# Nanobody substitutions at a helix and loop of a DUF4279 protein

A helical arginine, met by several binder side chains at once, marks the site studied here on a DUF4279 domain-containing protein from Mycobacteriales. The binder is a nanobody, numbered sequentially along its chain. All structures and effects on binding are computed, and none has been checked by experiment.

Target sequence: MTAKADLEGWATTIRAMVVVTGSFDPAVFTRAASLVPTRTWRAGDPRSPRLPFGCDGWKIDLGERRAAHLEAEADRLFAALSPSGDAFRAAVGSMGLSAQAAFAVFVDGRQRPSVGLRSDQIARLAELGMGLDVDVV

Starting nanobody: QVQLQESGGGLVQAGGSLRLSCKASGIILSTYVNTWYRQAPGKERELVALISIDGNAQTVDSVKGRFTISRDNVQNTVYLEMNNLKPEDTAVYYCNAFNVPSLKDYWGQGTQVTVSS

Target Arg31 forms a salt bridge with binder Asp105, hydrogen bonds to Tyr37, and lies against Val33, Thr35 and Phe98. Binder Leu47, Leu50 and Gln58 meet the adjoining target loop, Ser34 to Val36, while binder Asn56 reaches target Pro83. Every substitution is made in the nanobody, and each candidate is built from and compared with the reference, the best design so far.

1. Ser52 to Thr with Asp105 to Glu is predicted to be strongly deleterious. In the reference, Ser52 in CDR2 grazes target Ser34 and Pro83, and Asp105 in CDR3 pairs with target Arg31. Both substitutions add a carbon and keep the functional group, yet the candidate cannot be placed reliably on the target.

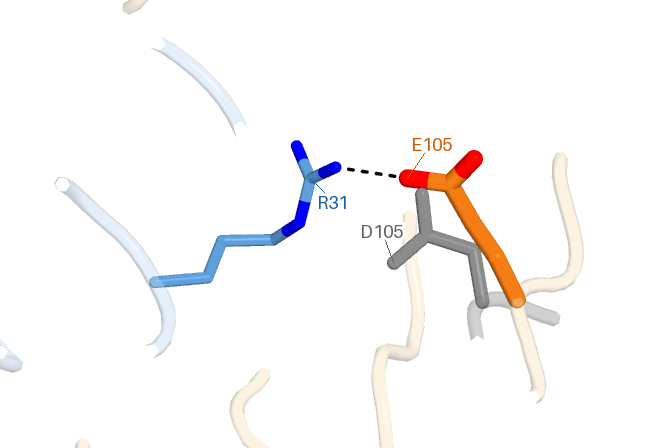
Asp105 to Glu beside target Arg31, with the old side chain gray, the new one orange and the target blue. Dashes in these pictures mark polar contacts in a single prediction; the text counts only contacts that most of the models share.

2. For Leu50 to Ser with Asn56 to Leu, the predicted effect is negative. In CDR2, Leu50 rests against target Thr30 and Ser34, and Asn56 hydrogen bonds to the backbone of target Pro83. Serine offers less packing surface and a leucine side chain cannot hydrogen bond, so either could underlie the uncertain placement.

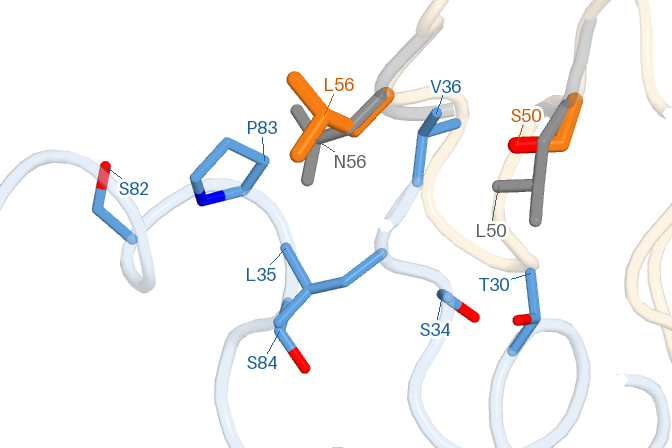
Leu50 to Ser and Asn56 to Leu, overlaid on the reference pose near target Thr30, Ser34 and Pro83.

3. Lys104 to Gly with Asp105 to Glu is predicted to be neutral, and the reference stays. Position 104 makes no lasting contact either way, while Glu105 keeps the salt bridge to target Arg31. The longer acid appears acceptable, which points to Thr52 as the likelier problem in candidate 1.

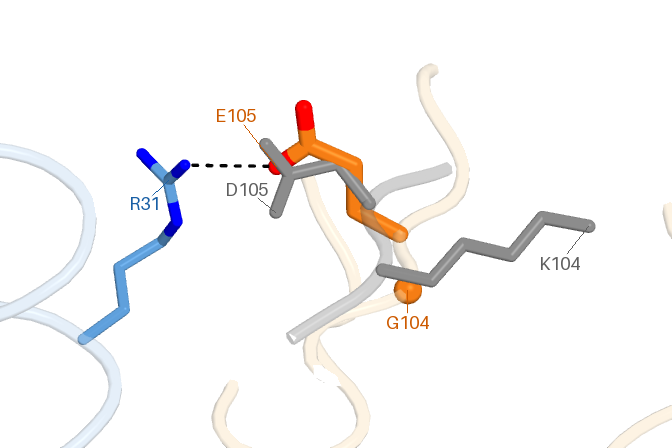
Asp105 to Glu and Lys104 to Gly, with target Arg31.

4. Asn56 to His with Val100 to Thr has a negative predicted effect. Asn56 both packs against and hydrogen bonds to target Pro83, whereas Val100 in CDR3 has no stable contact. The bulkier histidine ring is thus the more plausible cause, although the new contacts are unresolved.

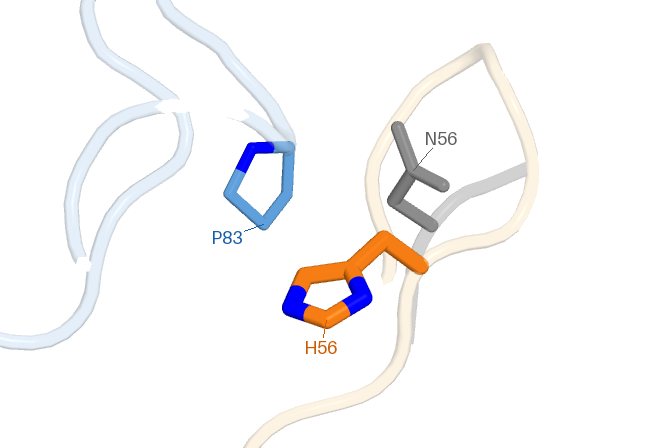
Asn56 to His beside target Pro83.

5. With Phe98 to Glu and Leu103 to Phe, the predicted effect is strongly negative. Phe98 in CDR3 covers Val28, Arg31 and Ala32 of the target helix, and Leu103 brushes the same valine and alanine. No dependable complex emerges. A carboxylate probably suits this largely nonpolar patch poorly despite the nearby arginine, though Phe103 may also contribute.

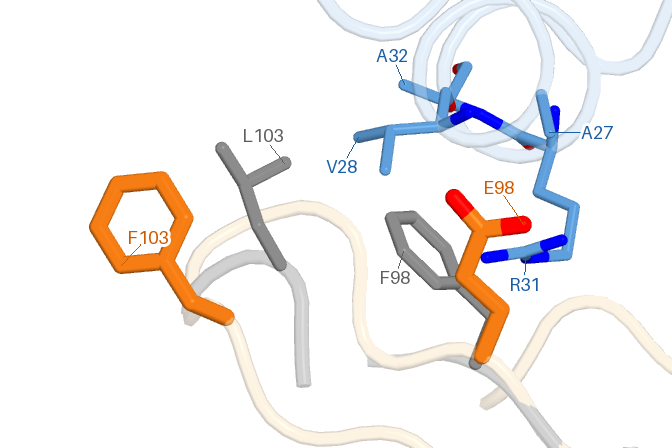
Phe98 to Glu and Leu103 to Phe, overlaid on the reference pose by target Val28, Arg31 and Ala32.

6. Thr35 to Trp with Val100 to Met is predicted to be highly deleterious. Thr35 in CDR1 sits directly against target Arg31, while Val100 has no regular partner. A large indole could crowd the arginine, but the modelled complex is too uncertain to confirm this.

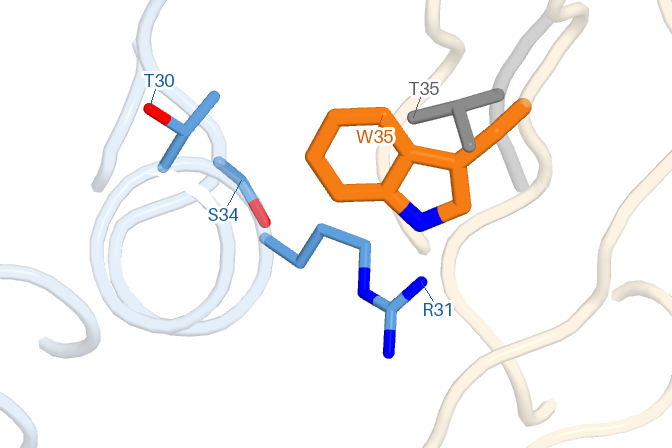
Thr35 to Trp near target Thr30, Arg31 and Ser34.

7. Leu50 to Val with Thr59 to Pro has a large negative predicted effect, and no clear binding mode remains. Valine may fall short of target Thr30 and Ser34, which Leu50 reaches. Thr59 only skims target Val36, but proline could distort the backbone beside binder Gln58, which hydrogen bonds to the target loop.

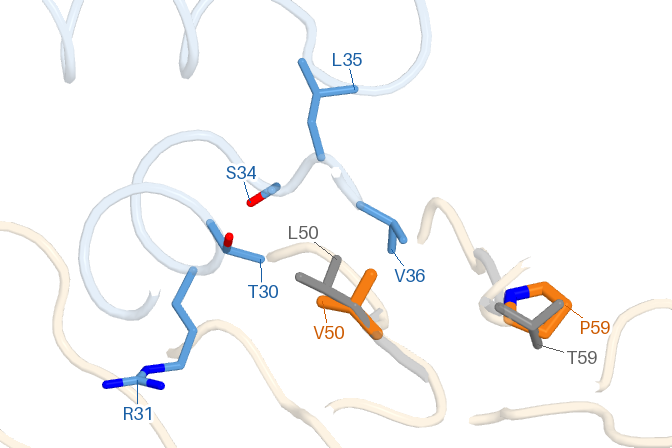
Leu50 to Val and Thr59 to Pro, superimposed on the reference pose near target Thr30, Ser34 and Val36.

8. Combining Thr35 to Trp with Leu50 to Asn is predicted to be strongly deleterious. The pair enlarges a small neighbour of target Arg31 and puts a polar amide where leucine meets target Thr30 and Ser34. As with the earlier Trp35 candidate, placement is unreliable, and either change could be responsible.

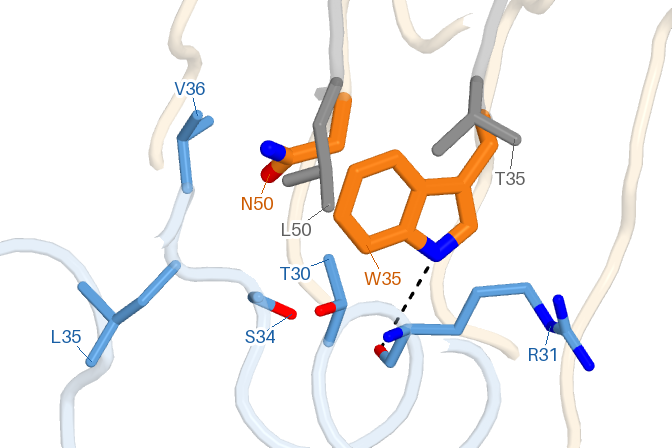
Thr35 to Trp and Leu50 to Asn, with target Thr30, Arg31 and Ser34 to Val36.

9. For Leu50 to Ser with Asn96 to Ala, the predicted effect is strongly negative. Leucine's packing surface is again removed, now along with the light touch of Asn96 on target Arg31, and the new contacts are undefined. The drop exceeds that of candidate 2, hinting that Asn96 matters more than its slight contact suggests.

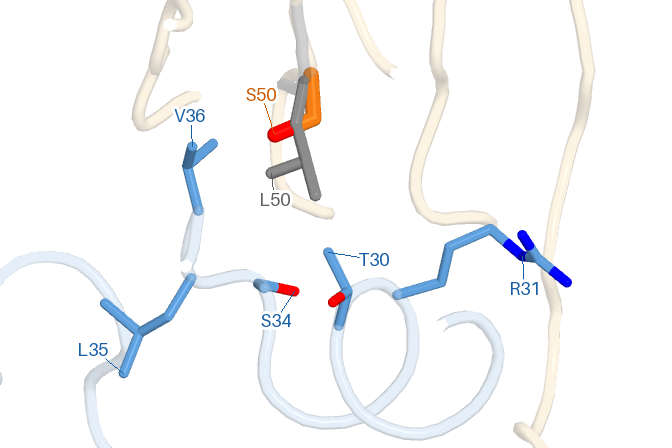
Leu50 to Ser, overlaid on the reference pose near target Thr30, Arg31 and Ser34.

10. Phe98 to Trp with Leu103 to Thr is predicted to be highly deleterious, leaving no trustworthy pose. Tryptophan is still aromatic but may be too large for phenylalanine's place over target Val28, Arg31 and Ala32. Threonine also reduces the nonpolar surface at that patch's edge.

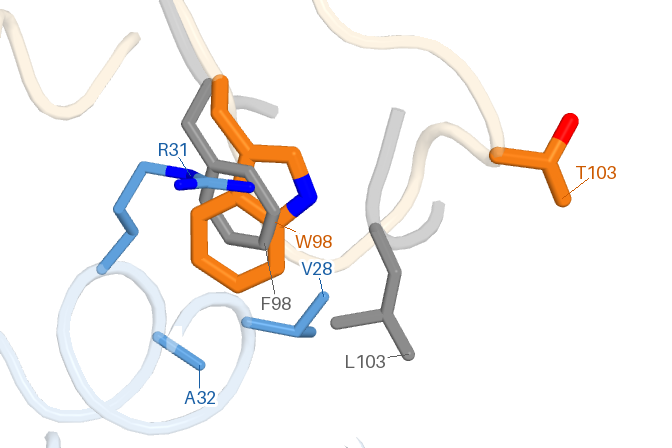
Phe98 to Trp and Leu103 to Thr, superimposed on the reference pose by target Val28, Arg31 and Ala32.

11. Asn56 to Asp with Asp105 to Glu is predicted to be neutral, and neither is kept. Asp56 still lies against target Pro83 but loses the backbone hydrogen bond, as expected of a side chain with no donor. Glu105 again pairs with target Arg31. The bond to the proline therefore seems dispensable.

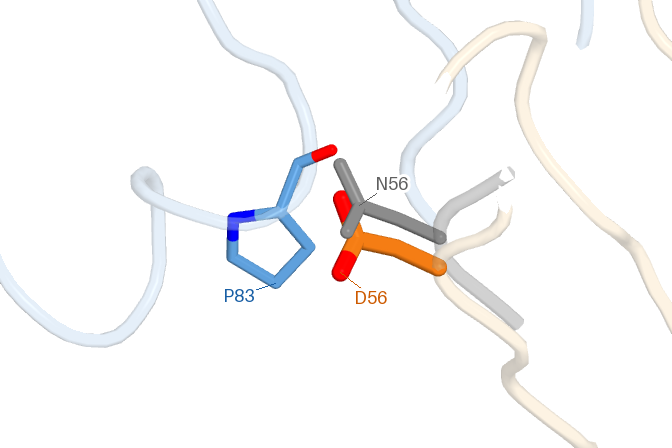
Asn56 to Asp beside target Pro83.

12. Phe98 to Tyr with Asp105 to Gln has a strongly negative predicted effect. Both original residues engage target Arg31, and the candidate finds no convincing placement. Glutamine removes the charge needed for the salt bridge, while tyrosine adds a hydroxyl near target Val28 and Ala32. Their shares of the loss cannot be separated.

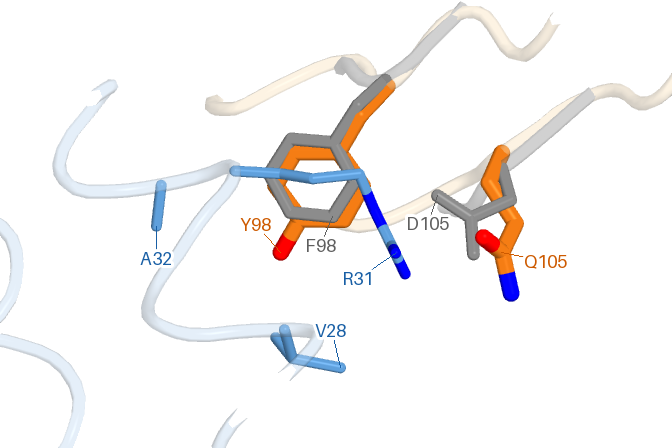
Phe98 to Tyr and Asp105 to Gln, overlaid on the reference pose by target Val28, Arg31 and Ala32.

13. For Val100 to Thr with Ser102 to Thr, the predicted effect is positive. Neither original CDR3 residue holds a contact; afterwards Thr100 grazes target Ala32 and Thr102 remains free. So small a contact explains little, and an effect on loop shape is possible. This candidate becomes the reference, carrying both substitutions forward.

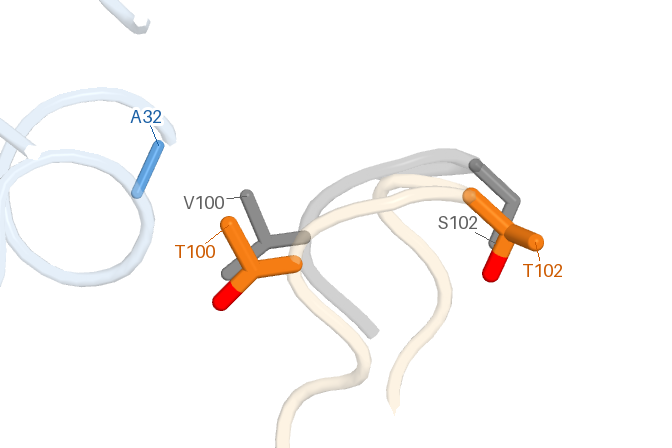
Val100 to Thr and Ser102 to Thr, with target Ala32.

14. Thr35 to Ser with Leu103 to Pro is predicted to be strongly deleterious. Serine lacks a methyl group that may help Thr35 fit against target Arg31. Leu103 only brushes target Ala32, but proline could bend CDR3 near binder Asp105. The complex is too poorly defined to distinguish these explanations.

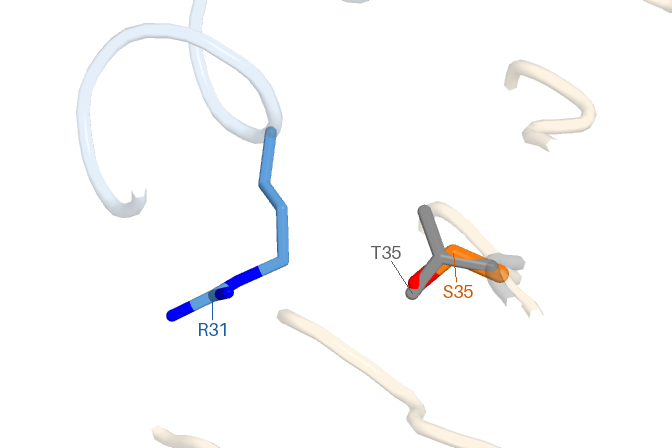
Thr35 to Ser beside target Arg31.

15. Ser52 to Thr with Asp105 to Glu, repeated on the current reference, has a large negative predicted effect. Ser52 lightly touches target Ser34 and Asp105 pairs with target Arg31, but their replacements cannot be located with confidence. Since Glu105 is tolerated in candidates 3 and 11, branching at position 52 is the probable cause.

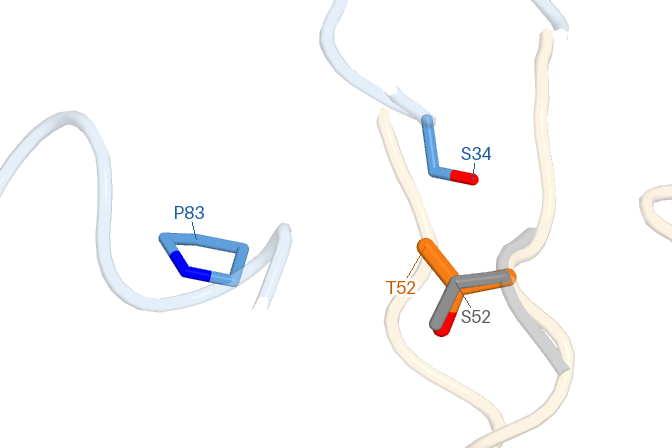
Ser52 to Thr near target Ser34 and Pro83.

16. Asn56 to Tyr with Leu103 to Ile is predicted to be deleterious. Tyr56 rests on target Pro83 without the hydrogen bond, the faint contact of position 103 shifts from target Ala32 to Val28, and binder Val60 loses its packing against target Val36. Because Asp56 also lacks that bond in a neutral candidate, bulk at position 56 is a likelier explanation, consistent with the leucine and histidine results.

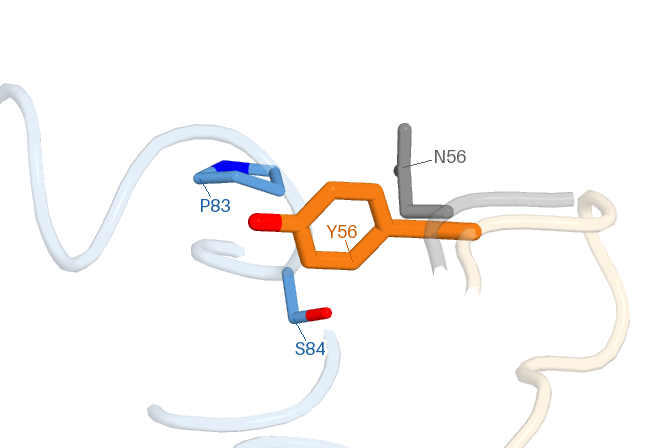
Asn56 to Tyr near target Pro83 and Ser84.

17. Asp54 to Gly with Pro101 to Ala is predicted to be beneficial. Neither position holds a target contact before or after, and binder Val60 loses its packing against target Val36, so contacts do not account for the gain. Removing a charge from CDR2 or relaxing either loop might help. Both substitutions enter the reference.

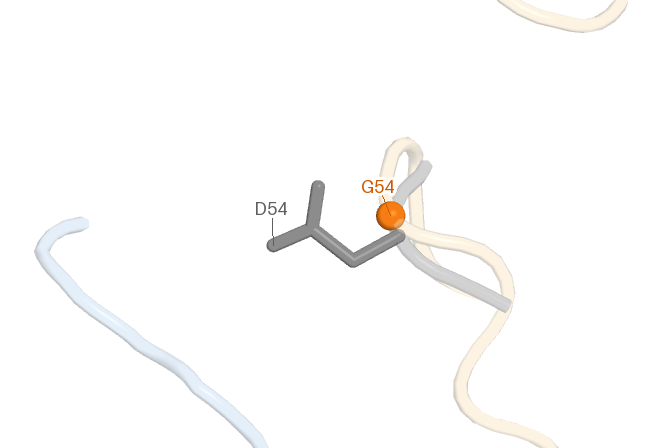
Asp54 to Gly, with no target residue near enough to be drawn.

18. With Leu50 to Ile and Leu103 to Thr, the predicted effect is negative. Ile50 still meets target Ser34 but no longer Thr30, and Thr103 gives up leucine's light contacts with target Ala32 and Met95. Both changes thin the packing, and the first suggests that shape matters at position 50 as well as hydrophobicity.

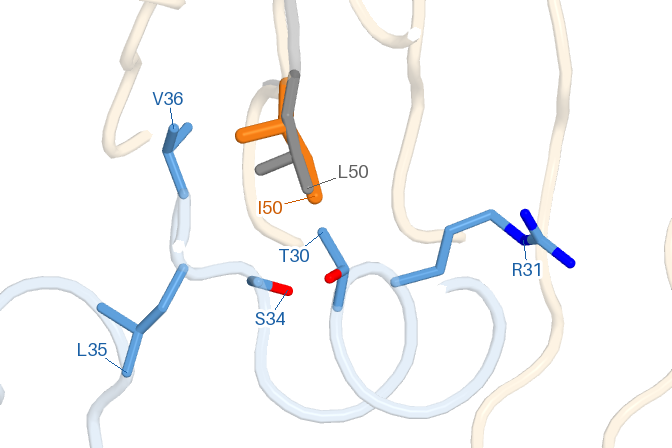
Leu50 to Ile near target Thr30, Arg31 and Ser34.

The best design overall is candidate 17, which carries Asp54 to Gly, Val100 to Thr, Pro101 to Ala and Ser102 to Thr. Relative to the start, the predicted effect is strongly positive, and the interface is modelled with moderate confidence.

Final nanobody: QVQLQESGGGLVQAGGSLRLSCKASGIILSTYVNTWYRQAPGKERELVALISIGGNAQTVDSVKGRFTISRDNVQNTVYLEMNNLKPEDTAVYYCNAFNTATLKDYWGQGTQVTVSS

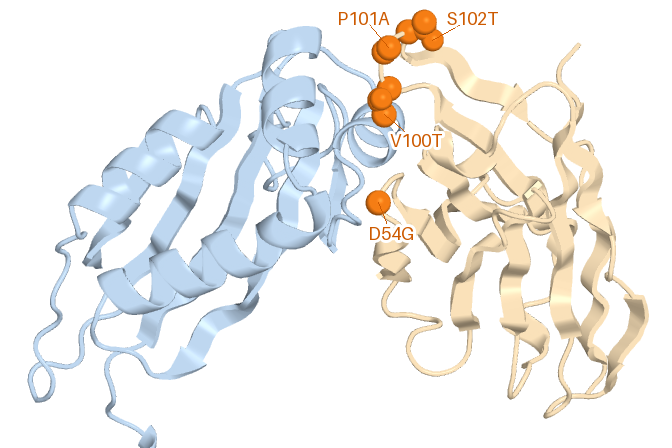
The final complex, with the target pale blue, the binder pale orange and side chains that differ from the start as orange spheres.

The predictions favor a binder that surrounds target Arg31 with compact Val33 and Thr35, a hydrogen bond from Tyr37, an acid at 105 (Asp or Glu), and Phe98 lying across the helix. At the target loop they favor nonpolar Leu47 and Leu50, with Gln58 hydrogen bonding to the backbone of target Ser34 and Val36. Binder positions 33, 37, 47 and 58 are never varied, so their roles rest on contacts alone. Target Pro83 appears to prefer a modest side chain at 56, Asn or Asp, and the final design packs there without the hydrogen bond.

The predictions disfavor candidates that replace binder Thr35, Leu50 or Phe98, branch position 52, enlarge position 56 or neutralize position 105. Those that alter Leu103 also fare poorly, although paired substitutions make each individual assignment an inference. The predicted gains come from keeping the central contact residues and adjusting loop positions with little or no target contact, here 54 and 100 to 102.